The target is the sporulation protein YabP from Clostridia, or possibly one domain of it: MSEQKLHQISLVNREEFKMKGVTKVETFDDVEIILETNMGPLSLRGENLHINQLNLETGDLSVIGQVKAIQYLEAQGVKAAKGKGKNILDRLLK

The starting binder is a nanobody, numbered sequentially along its chain: QVQLQESGGGLVQAGGSLRLSCAASGSTSGISIMGWYRQAPGKQREFVAISGRTQTVQAGSVKGRFTISRDNAKNTVYLQMNSLEPEDTAVYYCNVSVGGVDYWGQGTQVTVSA

Backbone model:
Amino acid sequence: MSEQKLHQISLVNREEFKMKGVTKVETFDDVEIILETNMGPLSLRGENLHINQLNLETGDLSVIGQVKAIQYLEAQGVKAAKGKGKNILDRLLK
Amino acid sequence: QVQLQESGGGLVQAGGSLRLSCAASGSTSGISIMGWYRQAPGKQREFVAISGRTQTVQAGSVKGRFTISRDNAKNTVYLQMNSLEPEDTAVYYCNVSVGGVDYWGQGTQVTVSA
Repeated sequence: MSEQKLHQISLVNREEFKMKGVTKVETFDDVEIILETNMGPLSLRGENLHINQLNLETGDLSVIGQVKAIQYLEAQGVKAAKGKGKNILDRLLK
Repeated sequence: QVQLQESGGGLVQAGGSLRLSCAASGSTSGISIMGWYRQAPGKQREFVAISGRTQTVQAGSVKGRFTISRDNAKNTVYLQMNSLEPEDTAVYYCNVSVGGVDYWGQGTQVTVSA
């Protein structure tokens, strides 16, 4: 069995969101954090969101705040090797 | 399209300090995240710190020693590196994200001697 990075989410009291499998933080502010993960892009929405811990080598993320929504986003189909000049906005405008 | 210019790397003795700078130019109105990554020879590029518009986060290995800051008027991100250790030796890369597209600097070498 090959070793693969785990993808895992936990949410305690809607105040502490933790996950494994994060590969990149695309945006983060107090109402929305958008992540790339090993299972696709993910949006975390809420109020007073703060990243408490981030380790992109292990894929660990901890966010504190009032969590309102957790949503996996549709994969963009964007090819990373061709990625200069490509973005989600370009896909939507086509 | 965004152009990045890094500066501030160099050779420093263990326990010393350096301050890295990265200025972004071009189509910069959509920059959401600016950050720093590093890559030692033979290793994968690793996360050091990122700054959103109002908050920052550092990797655990540099927390308390490195501080990221940014000047939004100049579209410039800084990395203040204190208490440097030989393990911090790497090429440090600036990264910005605009509309989901990553831009990378050419890198600046940081070498920490014992």

The site on YabP takes in two stretches, Lys24 to Asp30 and Leu49 to Glu57, mostly strand with some loop. The binder's Ile33, in CDR1, lies against target Val25 through Phe28. From CDR2, Ile50, Gln55 and Val57 reach across both stretches, while framework Phe47 rests on target Leu54 and Leu56. In CDR3, Asp102 pairs with target Lys24. Every structure and every effect on binding here comes from a computer prediction, and none is measured.

Is I50S/A59G a predicted improvement over the starting design? No, it is a large step backward. In CDR2, the binder's Ile50 packs against target Val25 and Phe28, while Ala59 only grazes Leu54. After the edits, the model cannot place the binder reliably. Putting a small polar serine against hydrophobic side chains is the likelier cause, though the edits are not tested apart.

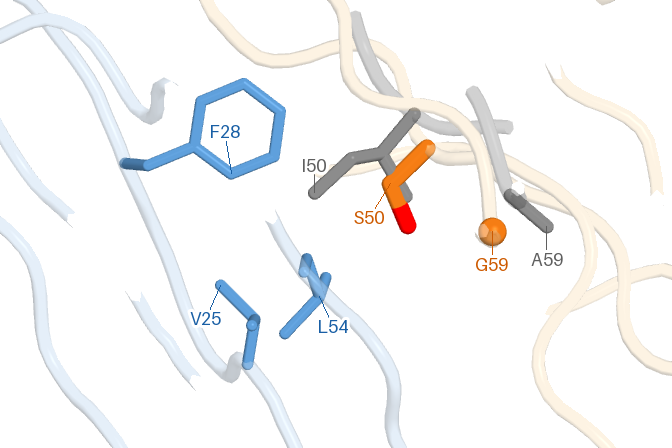
I50S/A59G beside target Val25, Phe28 and Leu54, with old side chains gray, new ones orange and target residues blue. Dashes in these pictures mark polar contacts in a single prediction; the description keeps to bonds found in a majority of the models.

Does I50V/G99Q tighten or loosen the modelled complex? It loosens it, and again no dependable pose emerges. Valine keeps the hydrophobic character of binder Ile50 but is a carbon shorter, so it may fill the space by target Val25 and Phe28 less well. Gly99 makes no steady contact, but replacing it could reshape CDR3. The starting sequence remains the working design.

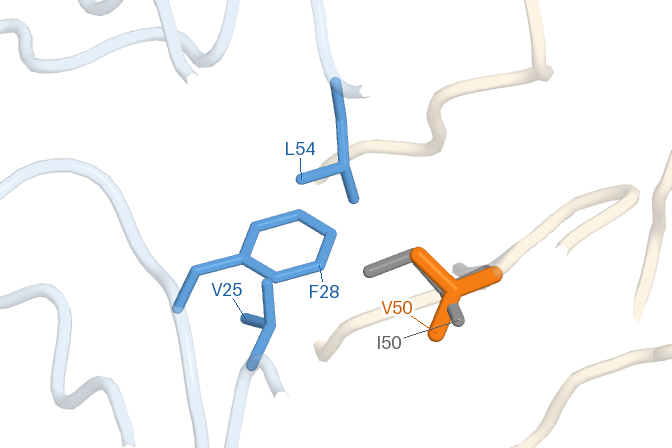
I50V with target Val25, Phe28 and Leu54.

What is the call on G52S/G100D: keep, cut or indifferent? Keep, since predicted binding improves. Where binder Gly52 only brushes target Phe28, serine packs against it and hydrogen-bonds to its backbone. The binder's Gln55 also gains contact with target Asp29, while its Ile33 loses Glu26. In CDR3, Asp100 brings a negative charge near target Glu26, so the serine looks the more helpful edit. Both enter the working design.

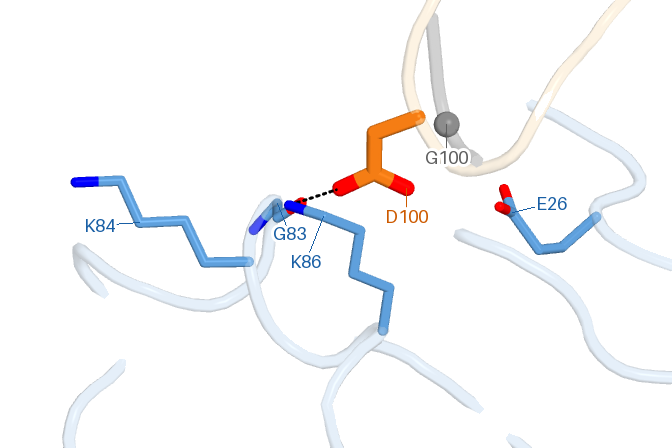
G100D with target Glu26, Gly83, Lys84 and Lys86, the old binder overlaid on the new pose.

Would we expect S97Y to bind less well than the working design? No, we would expect better binding. Ser97 in CDR3 has no lasting contact, whereas tyrosine reaches target Lys24 and Glu26, probably because its broad ring can lie along the carbon stems of these charged side chains. In CDR1, Ser32 gains a hydrogen bond to the Glu26 backbone, and Ile33 touches Glu26 again. Tyr97 is carried forward.

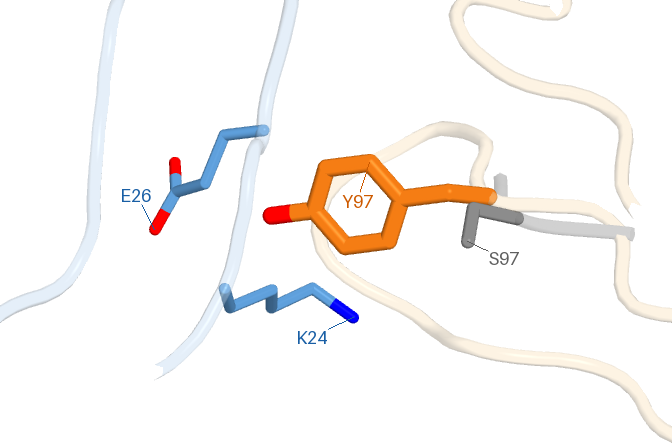
S97Y with target Lys24 and Glu26.

Is S52G/Q58Y predicted to be a stronger binder? No, it comes out far weaker. Glycine lacks the side chain that binder Ser52 sets against target Phe28, and a bulky tyrosine replaces Gln58, which hardly meets target Leu54. With no trustworthy pose to inspect, we suspect the lost serine but cannot clear the tyrosine.

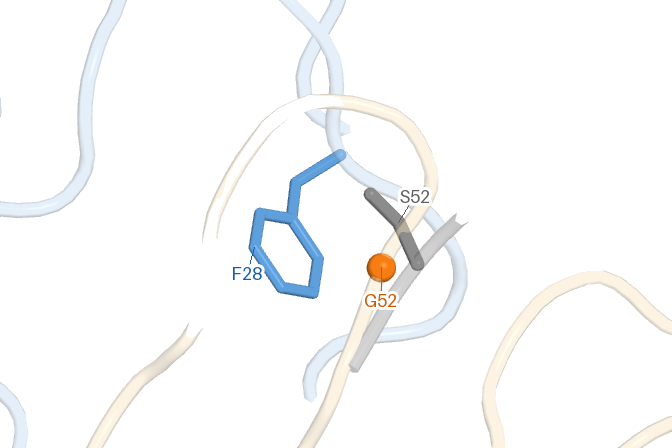
S52G beside target Phe28, overlaid on the earlier design's pose.

Does T56V improve on the working design in the prediction? No, it is on par. Binder Thr56 just skims target Phe28, and so does the similarly shaped valine, which suggests that the hydroxyl matters little. Framework Tyr37 picks up a contact with target Leu56 to no evident benefit, and Thr56 stays.

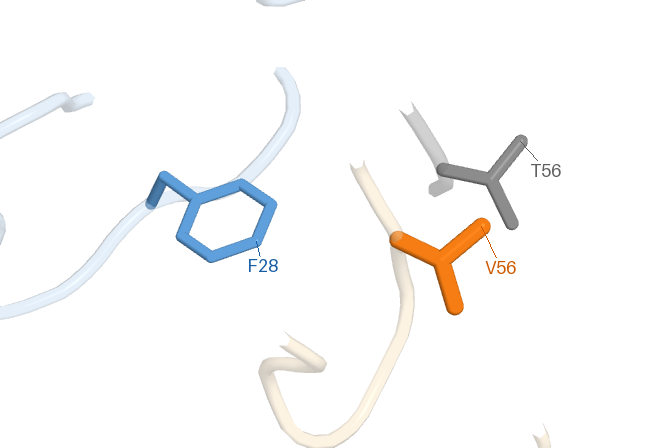
T56V with target Phe28.

In the model, does T56I/V57N make the complex tighter or looser? Much looser, with no settled pose. Binder position 56 is marginal, but Val57 packs against target Ile51 and Leu54. Asparagine offers these hydrocarbon side chains an amide that they cannot hydrogen-bond with, which makes it the more plausible culprit.

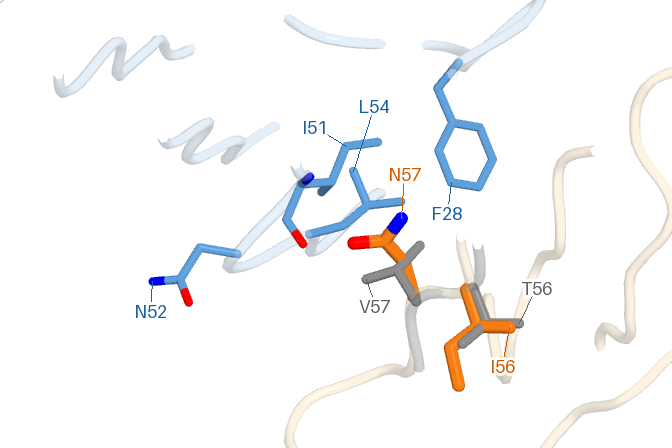
T56I/V57N with target Phe28, Ile51, Asn52 and Leu54, overlaid on the earlier design's pose.

Should we keep S52W/Q55N, cut it or be indifferent? Cut it, as predicted binding falls sharply and the pose becomes uncertain. Binder Gln55 touches target Phe28, Asp29 and His50 and hydrogen-bonds to the backbone of Leu49. Asparagine has the same amide on a shorter arm and may not reach. Tryptophan may also crowd the spot where Ser52 meets Phe28, so either edit could be responsible.

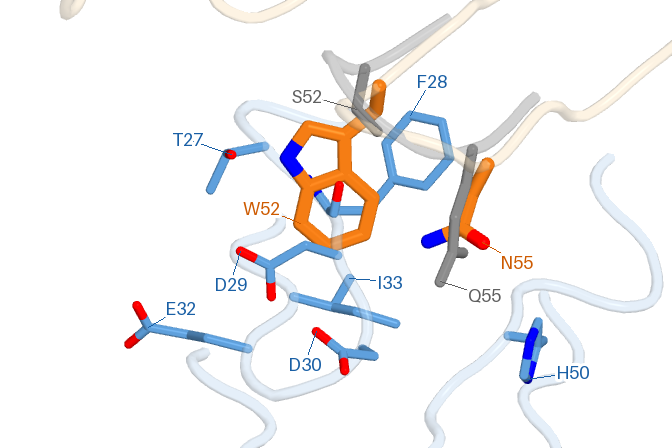
S52W/Q55N with target Thr27 to Asp30, Glu32, Ile33 and His50, overlaid on the earlier design's pose.

Should we anticipate weaker binding from S51V/Q55T? Yes, much weaker, and the model finds no convincing placement. Threonine is polar but short and branched, so it probably cannot stretch to target Leu49 as binder Gln55 does. Binder Ser51 has only slight contact with target Phe28, although valine there might disturb the shape of CDR2.

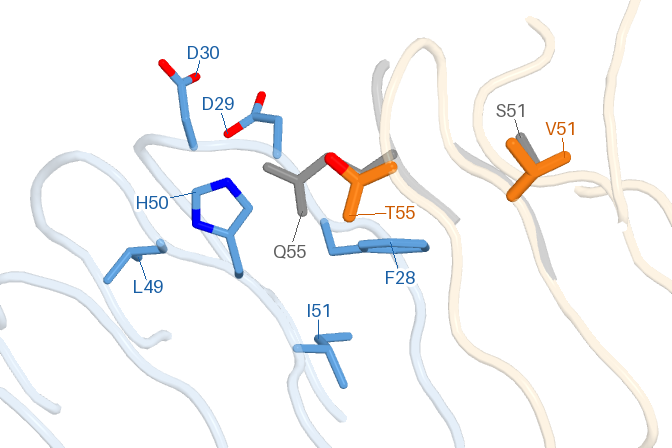
S51V/Q55T with target Phe28 to Asp30 and Leu49 to Ile51, overlaid on the earlier design's pose.

Does S52G on its own give a stronger predicted binder? No, a far weaker one. The packing and the backbone hydrogen bond at target Phe28 give way to a glancing touch. Binder Gln55 gains a hydrogen bond to the target's Ile51 backbone but loses Asp29. This single edit isolates the value of Ser52, whose small hydroxyl side chain appears to fasten CDR2 to the target strand.

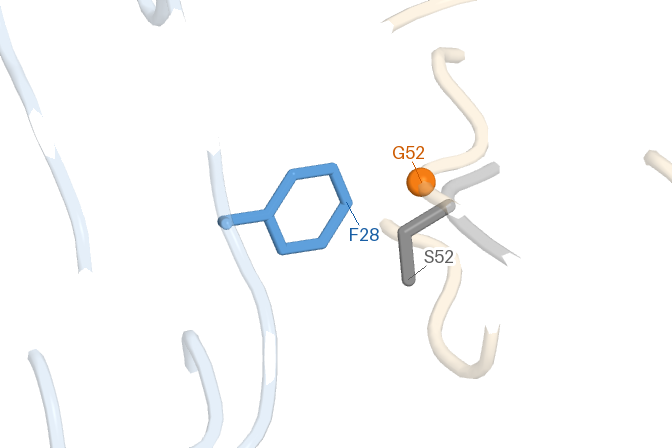
S52G with target Phe28.

Is T56K/D100G a computed improvement over the working design? No, the two are about level. Lysine at binder position 56 meets target Phe28 as lightly as threonine does. Gly100 removes the like charge near target Glu26 and only brushes Lys82. Unless the edits cancel, Asp100 neither helps nor hurts much, which again points to Ser52 as the source of the earlier gain. Neither edit is adopted.

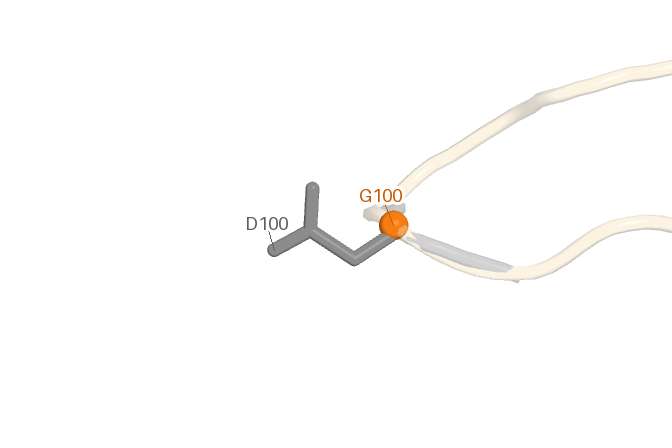
D100G with the old binder overlaid on the new pose and no target residue near enough to draw.

Does D102L tighten or loosen the computed complex? It loosens it greatly, leaving no reliable pose. Binder Asp102 forms a salt bridge with target Lys24, and leucine, though comparable in size, has no charge to offer. The lost pairing is the natural explanation.

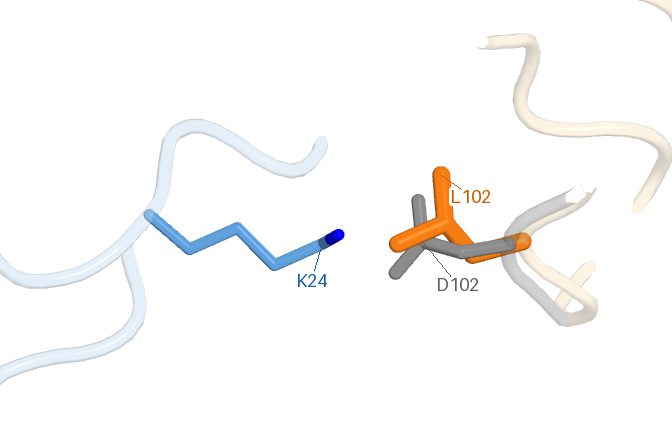
D102L beside target Lys24, overlaid on the earlier design's pose.

What is the call on T56S? Indifferent, because predicted binding is flat. Serine drops a methyl group from binder Thr56 and keeps the same faint contact with target Phe28. Like valine and lysine, it suggests that this position asks little of its side chain. The working design is unchanged.

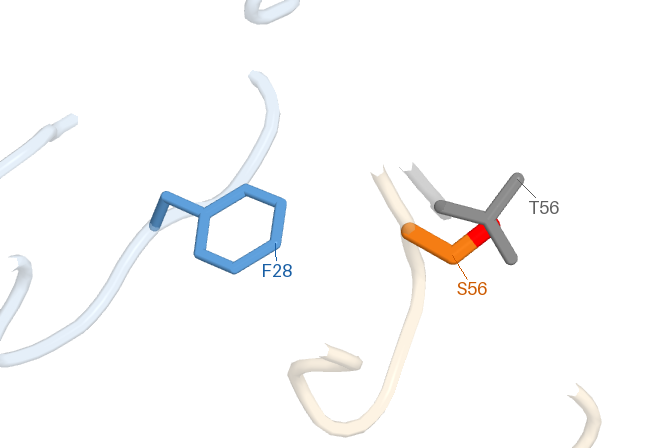
T56S with target Phe28.

Would we expect I50Y/T56L to bind less well? Yes, far less well. Binder Tyr50 still packs against target Val25 and Phe28 but exchanges Leu54 for Leu56, while binder position 56 remains peripheral. The binder's Ile33 gains contact with target Val25, and its Val57 with Phe28, so the contacts alone do not explain the drop. Given the tolerance at 56, a poor fit of the larger ring at 50 is a reasonable guess.

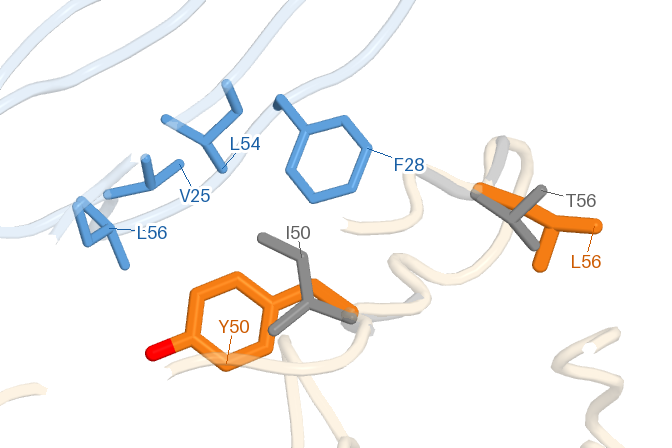
I50Y/T56L with target Val25, Phe28, Leu54 and Leu56, the old binder overlaid on the new pose.

Is D102A a stronger binder in the model? No, it is much weaker, and its placement is uncertain. Alanine removes the binder's charged partner for target Lys24 without adding bulk. Since small and large neutral replacements fare alike, the missing salt bridge is a likelier reason than crowding.

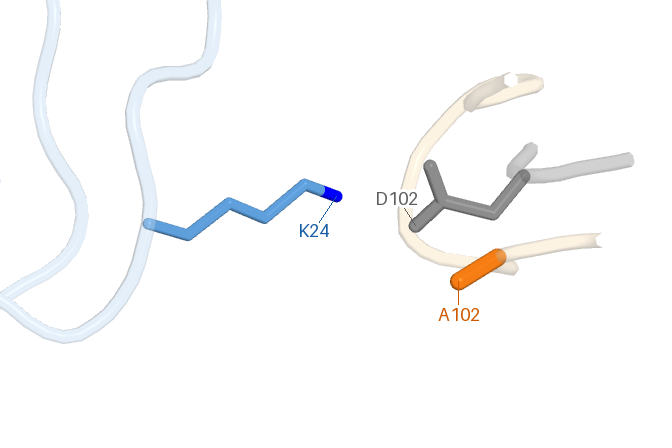
D102A with target Lys24.

Is S51W/Q55I a predicted improvement? No, it is a major setback and yields no credible pose. The isoleucine side chain cannot make the hydrogen bond from binder Gln55 to the target's Leu49 backbone, and tryptophan adds great bulk where Ser51 scarcely meets target Phe28. Every replacement of Gln55 fares badly, but each comes with a second edit, so its importance remains an inference.

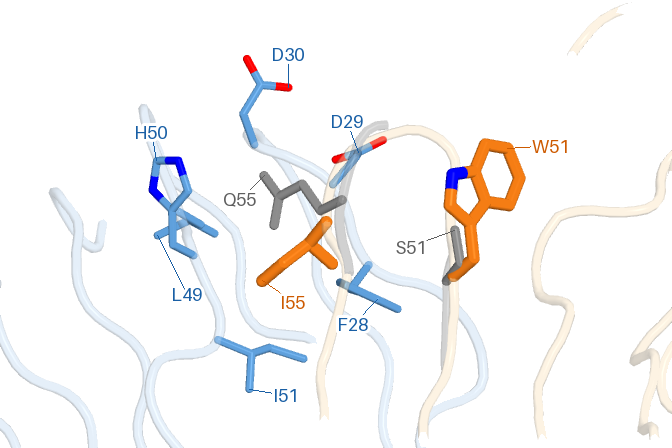
S51W/Q55I with target Phe28 to Asp30 and Leu49 to Ile51, overlaid on the earlier design's pose.

The best design overall carries G52S/S97Y/G100D: QVQLQESGGGLVQAGGSLRLSCAASGSTSGISIMGWYRQAPGKQREFVAISSRTQTVQAGSVKGRFTISRDNAKNTVYLQMNSLEPEDTAVYYCNVYVGDVDYWGQGTQVTVSA

It is predicted to bind far better than the starting design, with moderate confidence in the modelled interface.

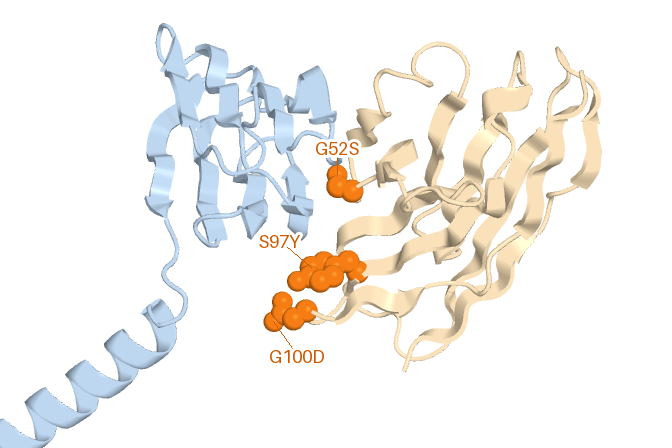
The whole final complex, with the target pale blue, the binder pale orange and the side chains that differ from the start as orange spheres.

So what does YabP want from a binder? The predictions favor medium-sized hydrophobic side chains over its Val25, Phe28, Ile51 and Leu54, supplied here by binder Ile50 and Val57. Binder Ile33 and Phe47 flank that patch, though neither is varied. They also favor polar groups that reach the target's backbone: a small serine at binder position 52 for Phe28, and probably a long glutamine at 55 for Leu49. At the target's Lys24 and Glu26, they favor a tyrosine at binder position 97 for packing and an aspartate at 102 for the salt bridge.

The evidence is firmest for Ser52, Tyr97 and Asp102, each tested by a single edit, while binder position 56, and apparently 100, leave room for choice. The predictions argue against glycine at 52 and against removing the charge at 102. More tentatively, they argue against resizing Ile50, putting a polar group at 57, shortening Gln55 or making it hydrophobic, and adding bulk at 51 or 52.